The target is a PEGA domain-containing protein from Brevundimonas.

Target sequence: MIVVYDQQGRIQYTVDDPYPPELEETYSALEAEQADFNYHDEPQADVIGCYVDMVGRVVTPRPEMDVAVTGATLSNLPAGATVAVDSVFVVEDAPLAVTLEAVDAGAYSVRVSKWPYLDFETTMELTP

Starting minibinder: QRLYLFLFEVYLPASERQLRRLQKLLADVRDDEEDDDDGEVEIRFFIESEGYFDARSAHNFAQFLLDFLRKLFGDDDFFLSFRFFEQ

This is the structural model for those sequences.
């Protein structure tokens, strides 16, 4: 299987075996032309939940966040995380703890993102 | 959530008609995307073209589709999976 990834090791797409031999020649040319195009032939059959560690060009499981949820407070966040509420309200470069508020009380979908961590998702009850 | 895509390509060049067919298929999948199952969403579509498929055109199409889906879903946390078939 070919894995294609960017400079941060984020997997863009894969190509399953078998594939045309000319694919590798073209991809070698693209890698030489573009800094954001990287590829290799990966013996691992499944790369879901993985990224490429660019130090060794190794397919590596993405780590899970250990986020604590207490009421409307998220804590133990990775430094510089992005917090999204219902995919509309976004806090970029978040501190290690964030207390959320909403004009309308209710249940909100909350997502915390920080590369290369897997996204943390939860539903939170928020109040004014 | 992660979007897992399975694409079949046989021959190129792809036509604008094939691109319109992809857009129609993606619209149908959007109606199902709000499923309460937080698992993986698998989108399958078939691209059929006449002629010989070259590797640079395959890459350009993969990039186009990836960029299109990222804009459509507003989410970068997924990747595409491609498979070639010979007819």
């Amino acid at each position: 299987m070919i894995v294609v990834y960017d400079q941060q090791g984020r997997i863009q797409y894969t190509v399953d075996d078998p594939y045309p031999p000319e694919l590798e020649e073209t991809y070698s040319a693209l890698e030489a032309e573009q800094a954001d195009f990287n590829y290799h032939d990966e013996p691992q059959a499944d790369v879901i939940g993985c990224y490429v560690d660019m130090v060794g060009r190794v397919v590596t499981p993405r780590p899970e966040m250990d986020v604590a949820v207490t009421g409307a407070t998220l804590s133990n966040l990775p430094a510089g995380a992005t917090v999204a509420v219902d995919s509309v309200f976004v806090v970029e470069d978040a501190p290690l703890a964030v207390t959320l508020e909403a004009v309308d009380a209710g249940a909100y979908s909350v997502r915390v993102s920080k590369w290369p961590y897997l996204d943390f998702e939860t539903t939170m009850e928020l109040t004014p | 959530q992660r979007l897992y895509l399975f694409l079949f390509e046989v021959y190129l060049p792809a036509s604008e008609r094939q691109l319109r067919r992809l857009q129609k298929l993606l619209a149908d999948v959007r109606d199902d995307e709000e499923d309460d199952d937080d698992g993986e969403v698998e989108i399958r579509f078939f691209i059929e073209s006449e002629g010989y498929f070259d590797a640079r055109s395959a890459h350009n199409f993969a990039q186009f589709l990836l960029d299109f889906l990222r804009k459509l879903f507003g989410d970068d946390d997924f990747f595409l999976s491609f498979r070639f078939f010979e007819q």

All structures here are predicted, and each outcome comes from comparing computed interface scores rather than from a measurement.

The first mutant, A55I+Q63M, is expected to help a great deal and becomes the baseline. Both edits sit on the binder's second helix. Ala55 lies against the target's Glu22, Leu23 and Thr26, and isoleucine extends that contact to Pro20 and Tyr27. Gln63 only grazes the target's Tyr13, whereas methionine packs against both it and Gln12. The binder's Arg70 and Gly74 also pick up hydrogen bonds to the target's Ile11 and Arg111. Fuller nonpolar packing is the likely benefit, though neither edit can be credited alone.

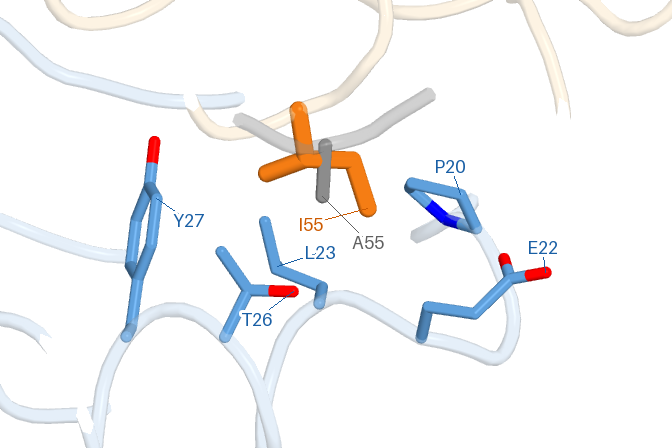
A55I, with the old side chain in gray, the new one in orange and target residues Pro20, Glu22, Leu23, Thr26 and Tyr27 in blue. The close-ups each come from a single predicted structure, whose polar contacts are dashed; the text follows the consensus of the predictions, so the two can differ.

R2A+G74L is far inferior by the score, and the binder no longer has a reliable placement. In the baseline, Arg2 just brushes the target's Pro21 and Glu22, while the backbone of loop residue Gly74 hydrogen-bonds to the target's Arg111. Replacing a flexible glycine may disturb the loop, but such sparse contacts don't explain a drop this large.

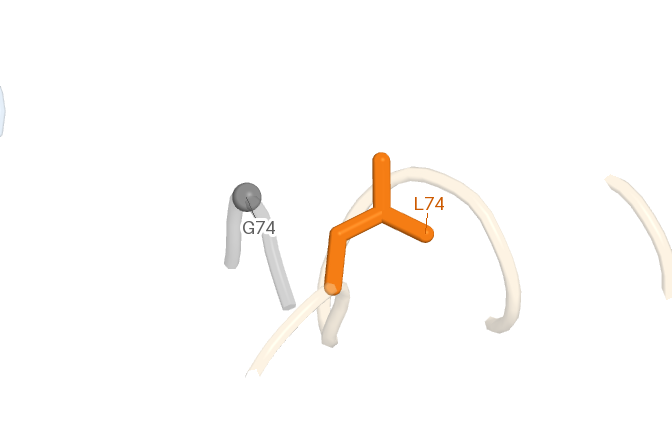
G74L laid onto the baseline pose, with no target residue near enough to draw.

Y4I+I55M+R70N is expected to hurt. Met55 reaches the same five target residues as isoleucine, so the visible losses lie elsewhere. Tyr4, on the binder's first strand, packs against the target's Pro20 and Glu22 and hydrogen-bonds to the latter. Arg70, on the second helix, hydrogen-bonds to the target's Gln12 and the backbone of Ile11. Neither shorter replacement keeps a stable contact, which may account for the decline.

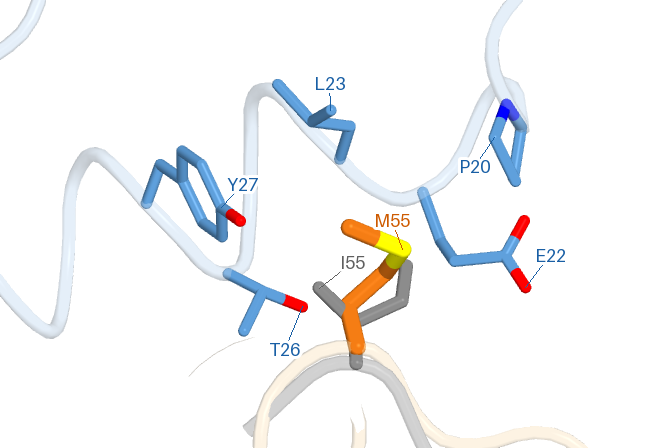
I55M among target residues Pro20, Glu22, Leu23, Thr26 and Tyr27.

R2F+I55M+D76H also comes out inferior to the baseline. This time Met55 misses the target's Tyr27. Phe2 makes no lasting contact, and His76 gives up the packing and backbone hydrogen bond that loop residue Asp76 has with the target's Arg10. The binder's Arg70 and Gly74 each lose a hydrogen bond too. Methionine may fit less snugly than branched isoleucine, but both mutants that carry it have other losses.

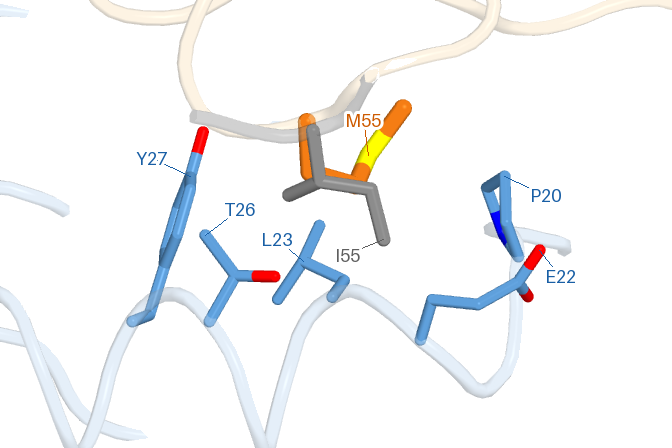
I55M beside the target's Pro20, Glu22, Leu23, Thr26 and Tyr27.

With R83K+E86F, both on the binder's third strand, the edits are expected to hurt. Arg83 lightly touches the target's Asp16 and Asp17, and lysine keeps only the touch on Asp16. Phe86 packs against the target's Tyr19 and Pro20, where glutamate merely skims Pro21. That looks like a gain, so the contacts leave this result unexplained.

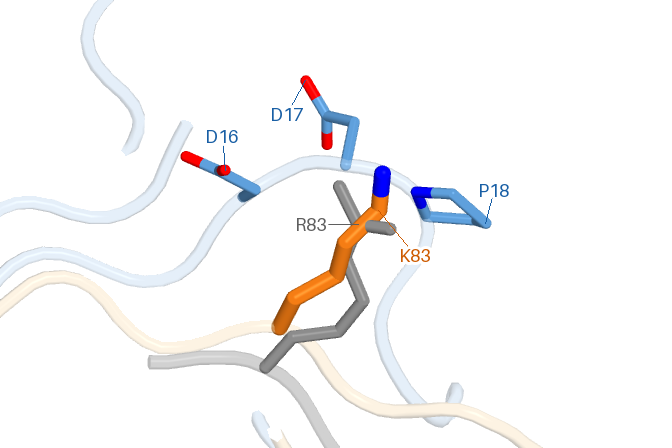
R83K near target residues Asp16, Asp17 and Pro18.

The loop mutant G74Y+D75I is inferior by the score. Tyr74 trades glycine's backbone hydrogen bond to the target's Arg111 for a glancing contact. Ile75 removes a negative charge from beside the target's Asp119 but forms nothing in its place, and the binder's Arg70 loses its bond to the target's Ile11. Large, greasy side chains seem a poor match for this charged part of the target.

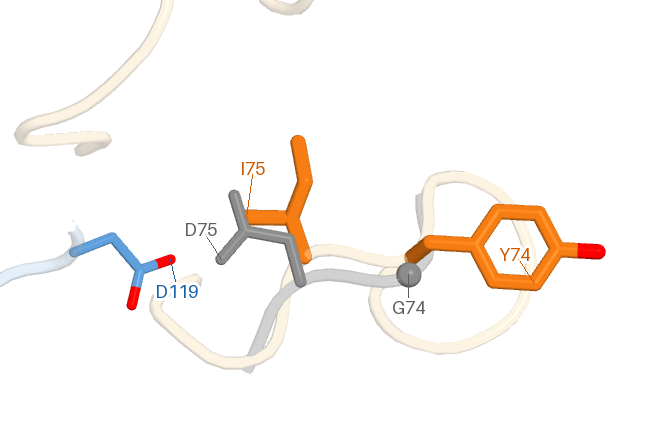
G74Y and D75I, with the target's Asp119.

L66S+R70Q, on the second helix, is expected to hurt. Leu66 packs against the target's Gln12, and serine replaces that with hydrogen bonds to the same residue. Gln70 loses both of arginine's hydrogen bonds and only brushes the target's Arg10. The binder's loop shifts its contacts, with Asp75 and Asp76 forming salt bridges to the target's Arg10 and Arg62 as other bonds disappear. The new polar contacts apparently fail to cover the losses.

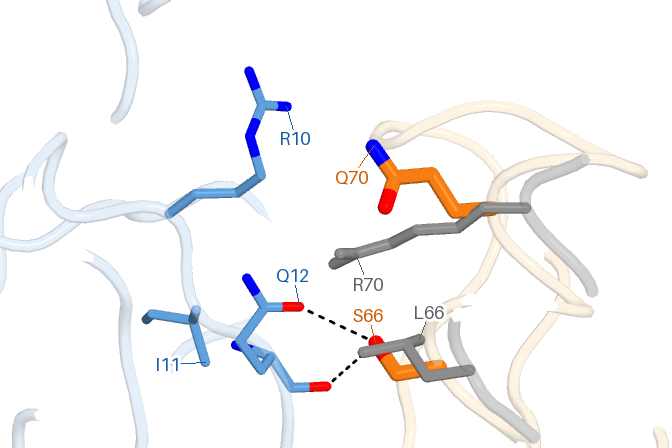
L66S and R70Q next to target residues Arg10, Ile11 and Gln12.

D54A+L66R+F82V is superior by the score and takes over as the baseline. Arg66 keeps the packing on the target's Gln12 and adds a hydrogen bond to it, at the price of sitting near the target's positive Arg10. That arginine now forms a salt bridge with the binder's Asp75. On the third strand, Val82 retains phenylalanine's contact with the target's Tyr13 and its backbone hydrogen bonds to Thr14 and Asp16. Valine favors strand geometry, which may suit that pairing. Position 54 has no steady contact either way. The binder's Tyr52 gains packing on the target's Thr26, while Arg70 and Gly74 lose their hydrogen bonds, so the source of the gain is uncertain.

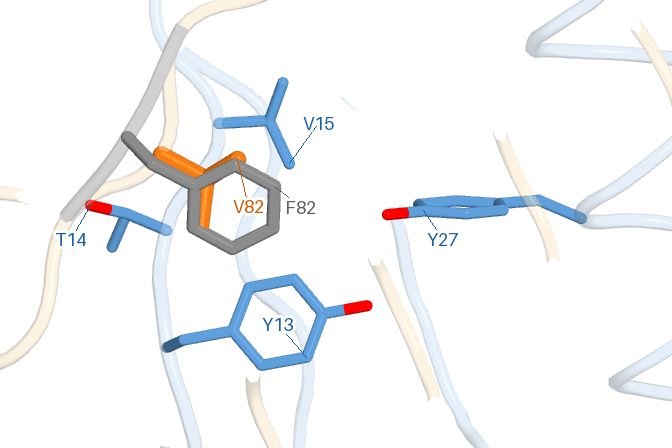
F82V with the target's Tyr13, Thr14, Val15 and Tyr27.

E16K+L25F+F79D is expected to make little difference, and the baseline stands. Positions 16 and 25, on the binder's first helix, have no stable contact with the target. On the third strand, Phe79 rests on the target's Thr14, Val47 and Ile48. Aspartate keeps the last two and hydrogen-bonds to the backbone of Ile48, though it approaches the target's like-charged Asp46. The binder's Asp75 and Asp76 lose their salt bridges. An aromatic ring appears to be optional at 79.

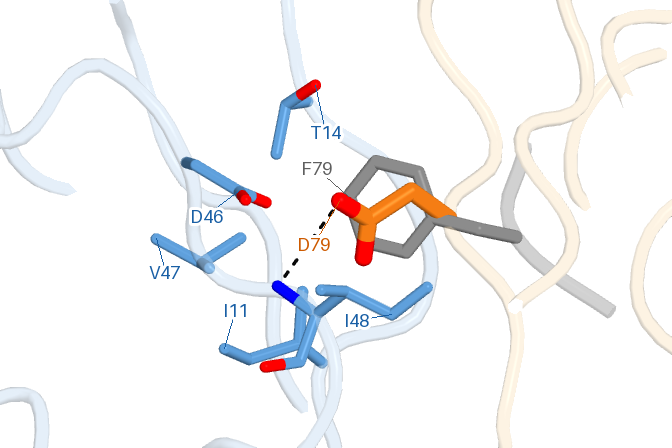
F79D among target residues Ile11, Thr14, Asp46, Val47 and Ile48.

F73L+F79D+S81A is expected to hurt badly, leaving no trustworthy pose. Since F79D was just tolerated, suspicion falls on the other edits or on the combination. Ser81, on the third strand, hydrogen-bonds to the target's Asp16 in the baseline, and alanine lacks the hydroxyl for that. Phe73 on the second helix has no steady target contact, but it could support the binder's own fold.

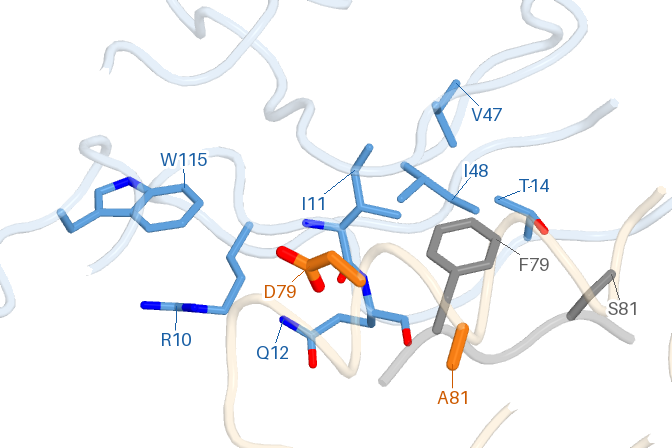
F79D and S81A laid onto the baseline pose, near the target's Gln12, Thr14, Val47 and Ile48.

By the score, Y52S+D77K+V82I is level with the baseline and is not kept. On the second helix, Ser52 exchanges tyrosine's packing on the target's Thr26 and Ala29 for a hydrogen bond to Thr26. In the loop, reversing the charge at 77 swaps a salt bridge with the target's Arg111 for one with Glu121. Ile82 makes the same contacts as valine. These look like roughly even trades, although opposing effects could be cancelling.

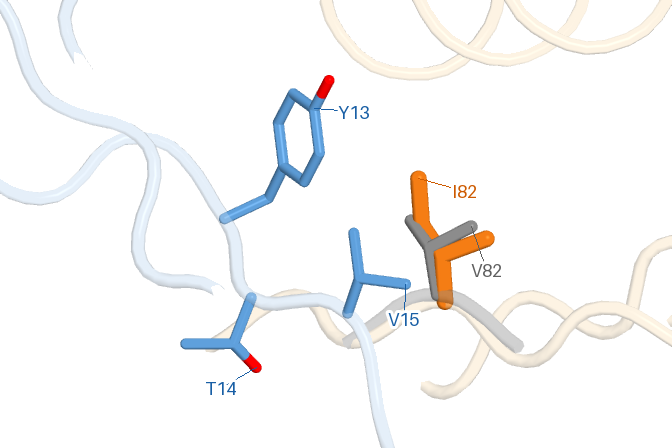
V82I against target residues Tyr13, Thr14 and Val15.

Y4K+L80D+S81D scores as far inferior, and the model cannot settle on a binding pose. In the baseline, Tyr4 hydrogen-bonds to the target's Glu22. Leu80 packs on the target's Tyr13 and pairs its backbone with Thr14, while Ser81 bonds to Asp16. Aspartate is a poor strand former, and these two would put one charge against an aromatic ring and another beside an acid. Disrupted strand pairing is a plausible cause.

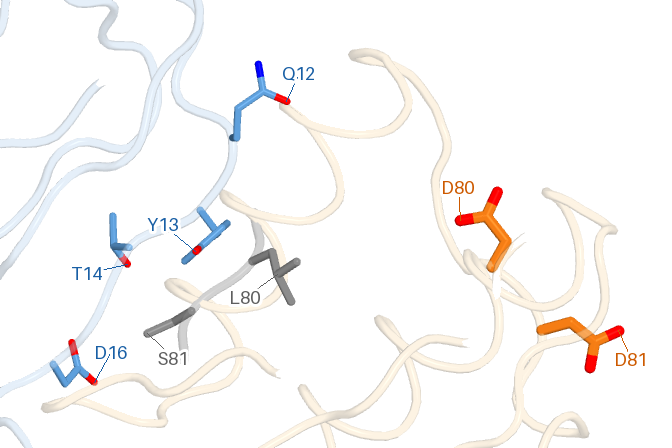
L80D and S81D laid onto the baseline pose, with the target's Gln12, Tyr13, Thr14 and Asp16.

I55G+D75N+F79S is expected to hurt. Glycine reduces the broad packing at 55 to faint contacts with the target's Leu23, Thr26 and Tyr27, and it tends to destabilize helices as well. Asn75 loses the salt bridge to the target's Arg10, and Ser79 only just reaches the target's Ile48. The binder's Tyr52 and Asp76 also lose contacts. The emptied space at 55 is a likely contributor, but it isn't isolated.

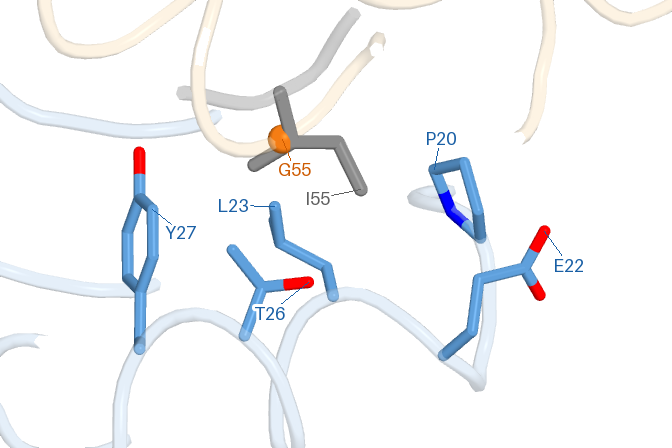
I55G facing target residues Pro20, Glu22, Leu23, Thr26 and Tyr27.

No real change is expected from I55V+R66T+F79W, so the baseline stays. Val55 holds all of isoleucine's target partners except Glu22. Thr66 still packs on the target's Gln12 and hydrogen-bonds to its backbone, and the binder's Arg70 regains a bond to that residue. Trp79 keeps phenylalanine's contacts, adding a hydrogen bond to the target's Thr14 and packing on Asp46. A smaller branched side chain seems adequate at 55, and a bigger ring at 79 brings no evident benefit.

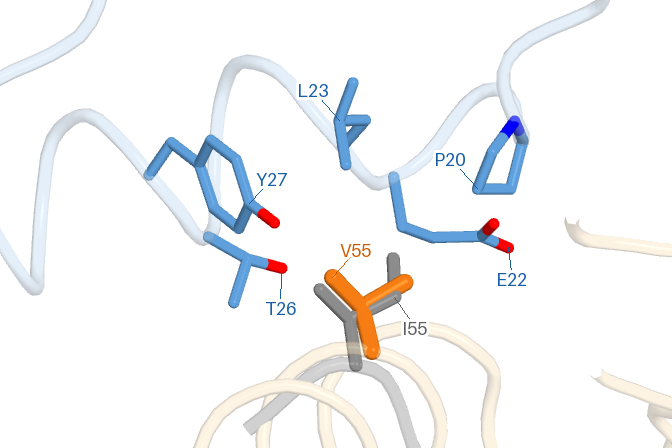
I55V with the target's Pro20, Glu22, Leu23, Thr26 and Tyr27.

H59W+R66Q+S81L is expected to hurt severely, and no dependable pose emerges. His59, on the second helix, hydrogen-bonds to the target's Tyr13 while fitting against Leu30 and Phe37, a space that may be too tight for tryptophan. Leu81 cannot make serine's bond to the target's Asp16. Gln66 seems the mildest edit, since that position has already accepted quite different side chains.

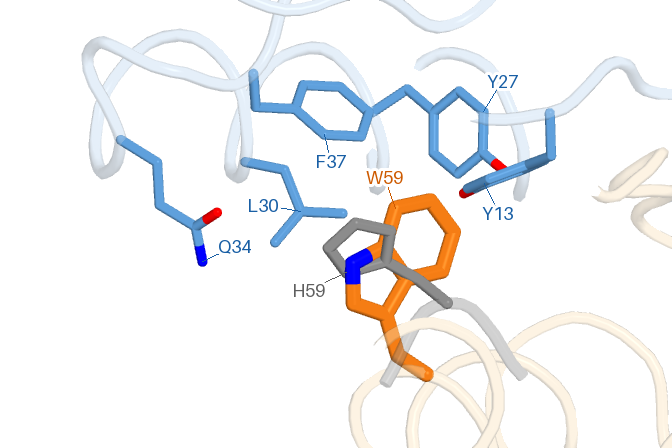
H59W laid onto the baseline pose, among target residues Tyr13, Tyr27, Leu30, Gln34 and Phe37.

E9Q+D75N+D76N is about even by the score and is not adopted. Gln9, on the first strand, removes a like charge from near the target's Asp16. The two loop asparagines give up salt bridges to the target's Arg10 and Arg62, but Asn76 also ends the close approach of a negative charge to the target's Asp119. Lost attraction and relieved repulsion may balance, or these charges may simply matter little.

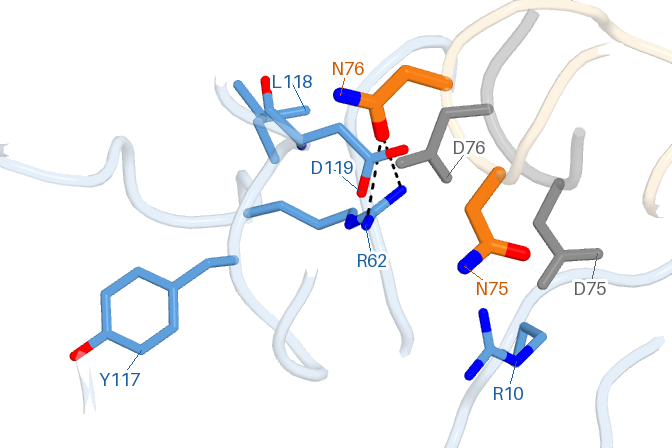
D75N and D76N near the target's Arg10, Arg62, Tyr117, Leu118 and Asp119.

E9A+L80A+F84M is inferior by a wide margin, with the binder's position left unresolved. Removing the charge at 9 was tolerated in the previous mutant, which points toward the third strand. There, Leu80 packs on the target's Tyr13, and Phe84 covers the target's Val15, Pro20 and Leu23. Shrinking one and making the other flexible probably erodes the nonpolar packing that supports the strand pairing.

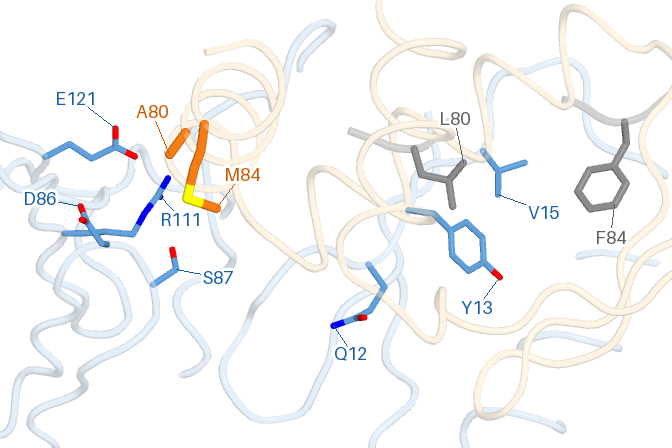
L80A and F84M laid onto the baseline pose, with target residues including Gln12, Tyr13 and Val15.

D67S+D77K+F85I is expected to help and becomes the baseline. Lys77 again replaces the salt bridge to the target's Arg111 with one to Glu121. Neither position 67 on the second helix nor 85 on the third strand has a steady target contact, before or after. D77K also appeared in a mutant that broke even, so the new bridge alone doesn't explain the gain, and indirect effects on the binder may contribute.

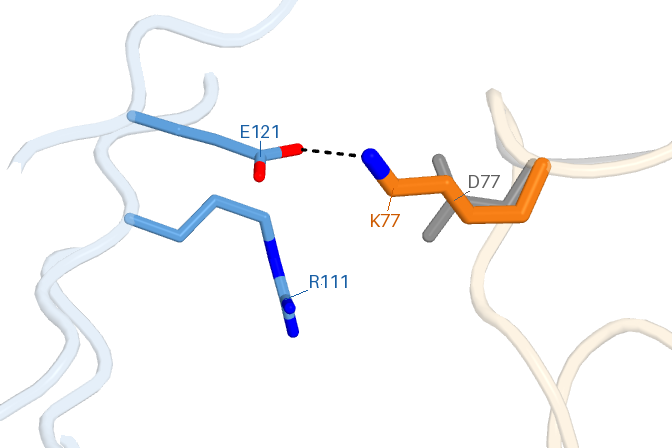
D77K with target residues Arg111 and Glu121.

That mutant is the best design overall. It carries D54A+A55I+Q63M+L66R+D67S+D77K+F82V+F85I, has a confidently predicted interface, and is far superior to the start by the score.

Final minibinder: QRLYLFLFEVYLPASERQLRRLQKLLADVRDDEEDDDDGEVEIRFFIESEGYFAIRSAHNFAMFLRSFLRKLFGDDKFFLSVRFIEQ

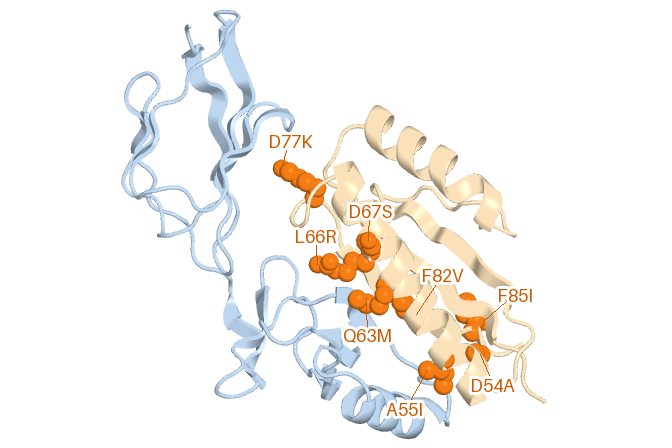
The final complex, with the target in pale blue, the binder in pale orange and side chains that differ from the start as orange spheres.

For this target, the predictions favor a binder strand that pairs its backbone with the target's Thr14 and Asp16. Keep nonpolar side chains at 80 and 82 against the target's Tyr13, serine at 81 and arginine at 83 toward Asp16, and phenylalanine at 84 over Val15, Pro20 and Leu23. On the helix, they favor isoleucine or valine at 55 for the target's Leu23, Thr26 and Tyr27, with Arg56 reaching the target's Glu33. His59, Ala62 and Met63 gather around the target's Tyr13, and position 66 does best when it both packs on and hydrogen-bonds to the target's Gln12.

Position 79 and the loop charges at 75 to 77 look more forgiving. Avoid glycine at 55, bulky residues at 59 or 74, and small or acidic ones at 80. Be especially wary of replacing Ser81, since every mutant that does so loses its predicted pose. All of these edits come in combinations, so the case against any single one remains an inference.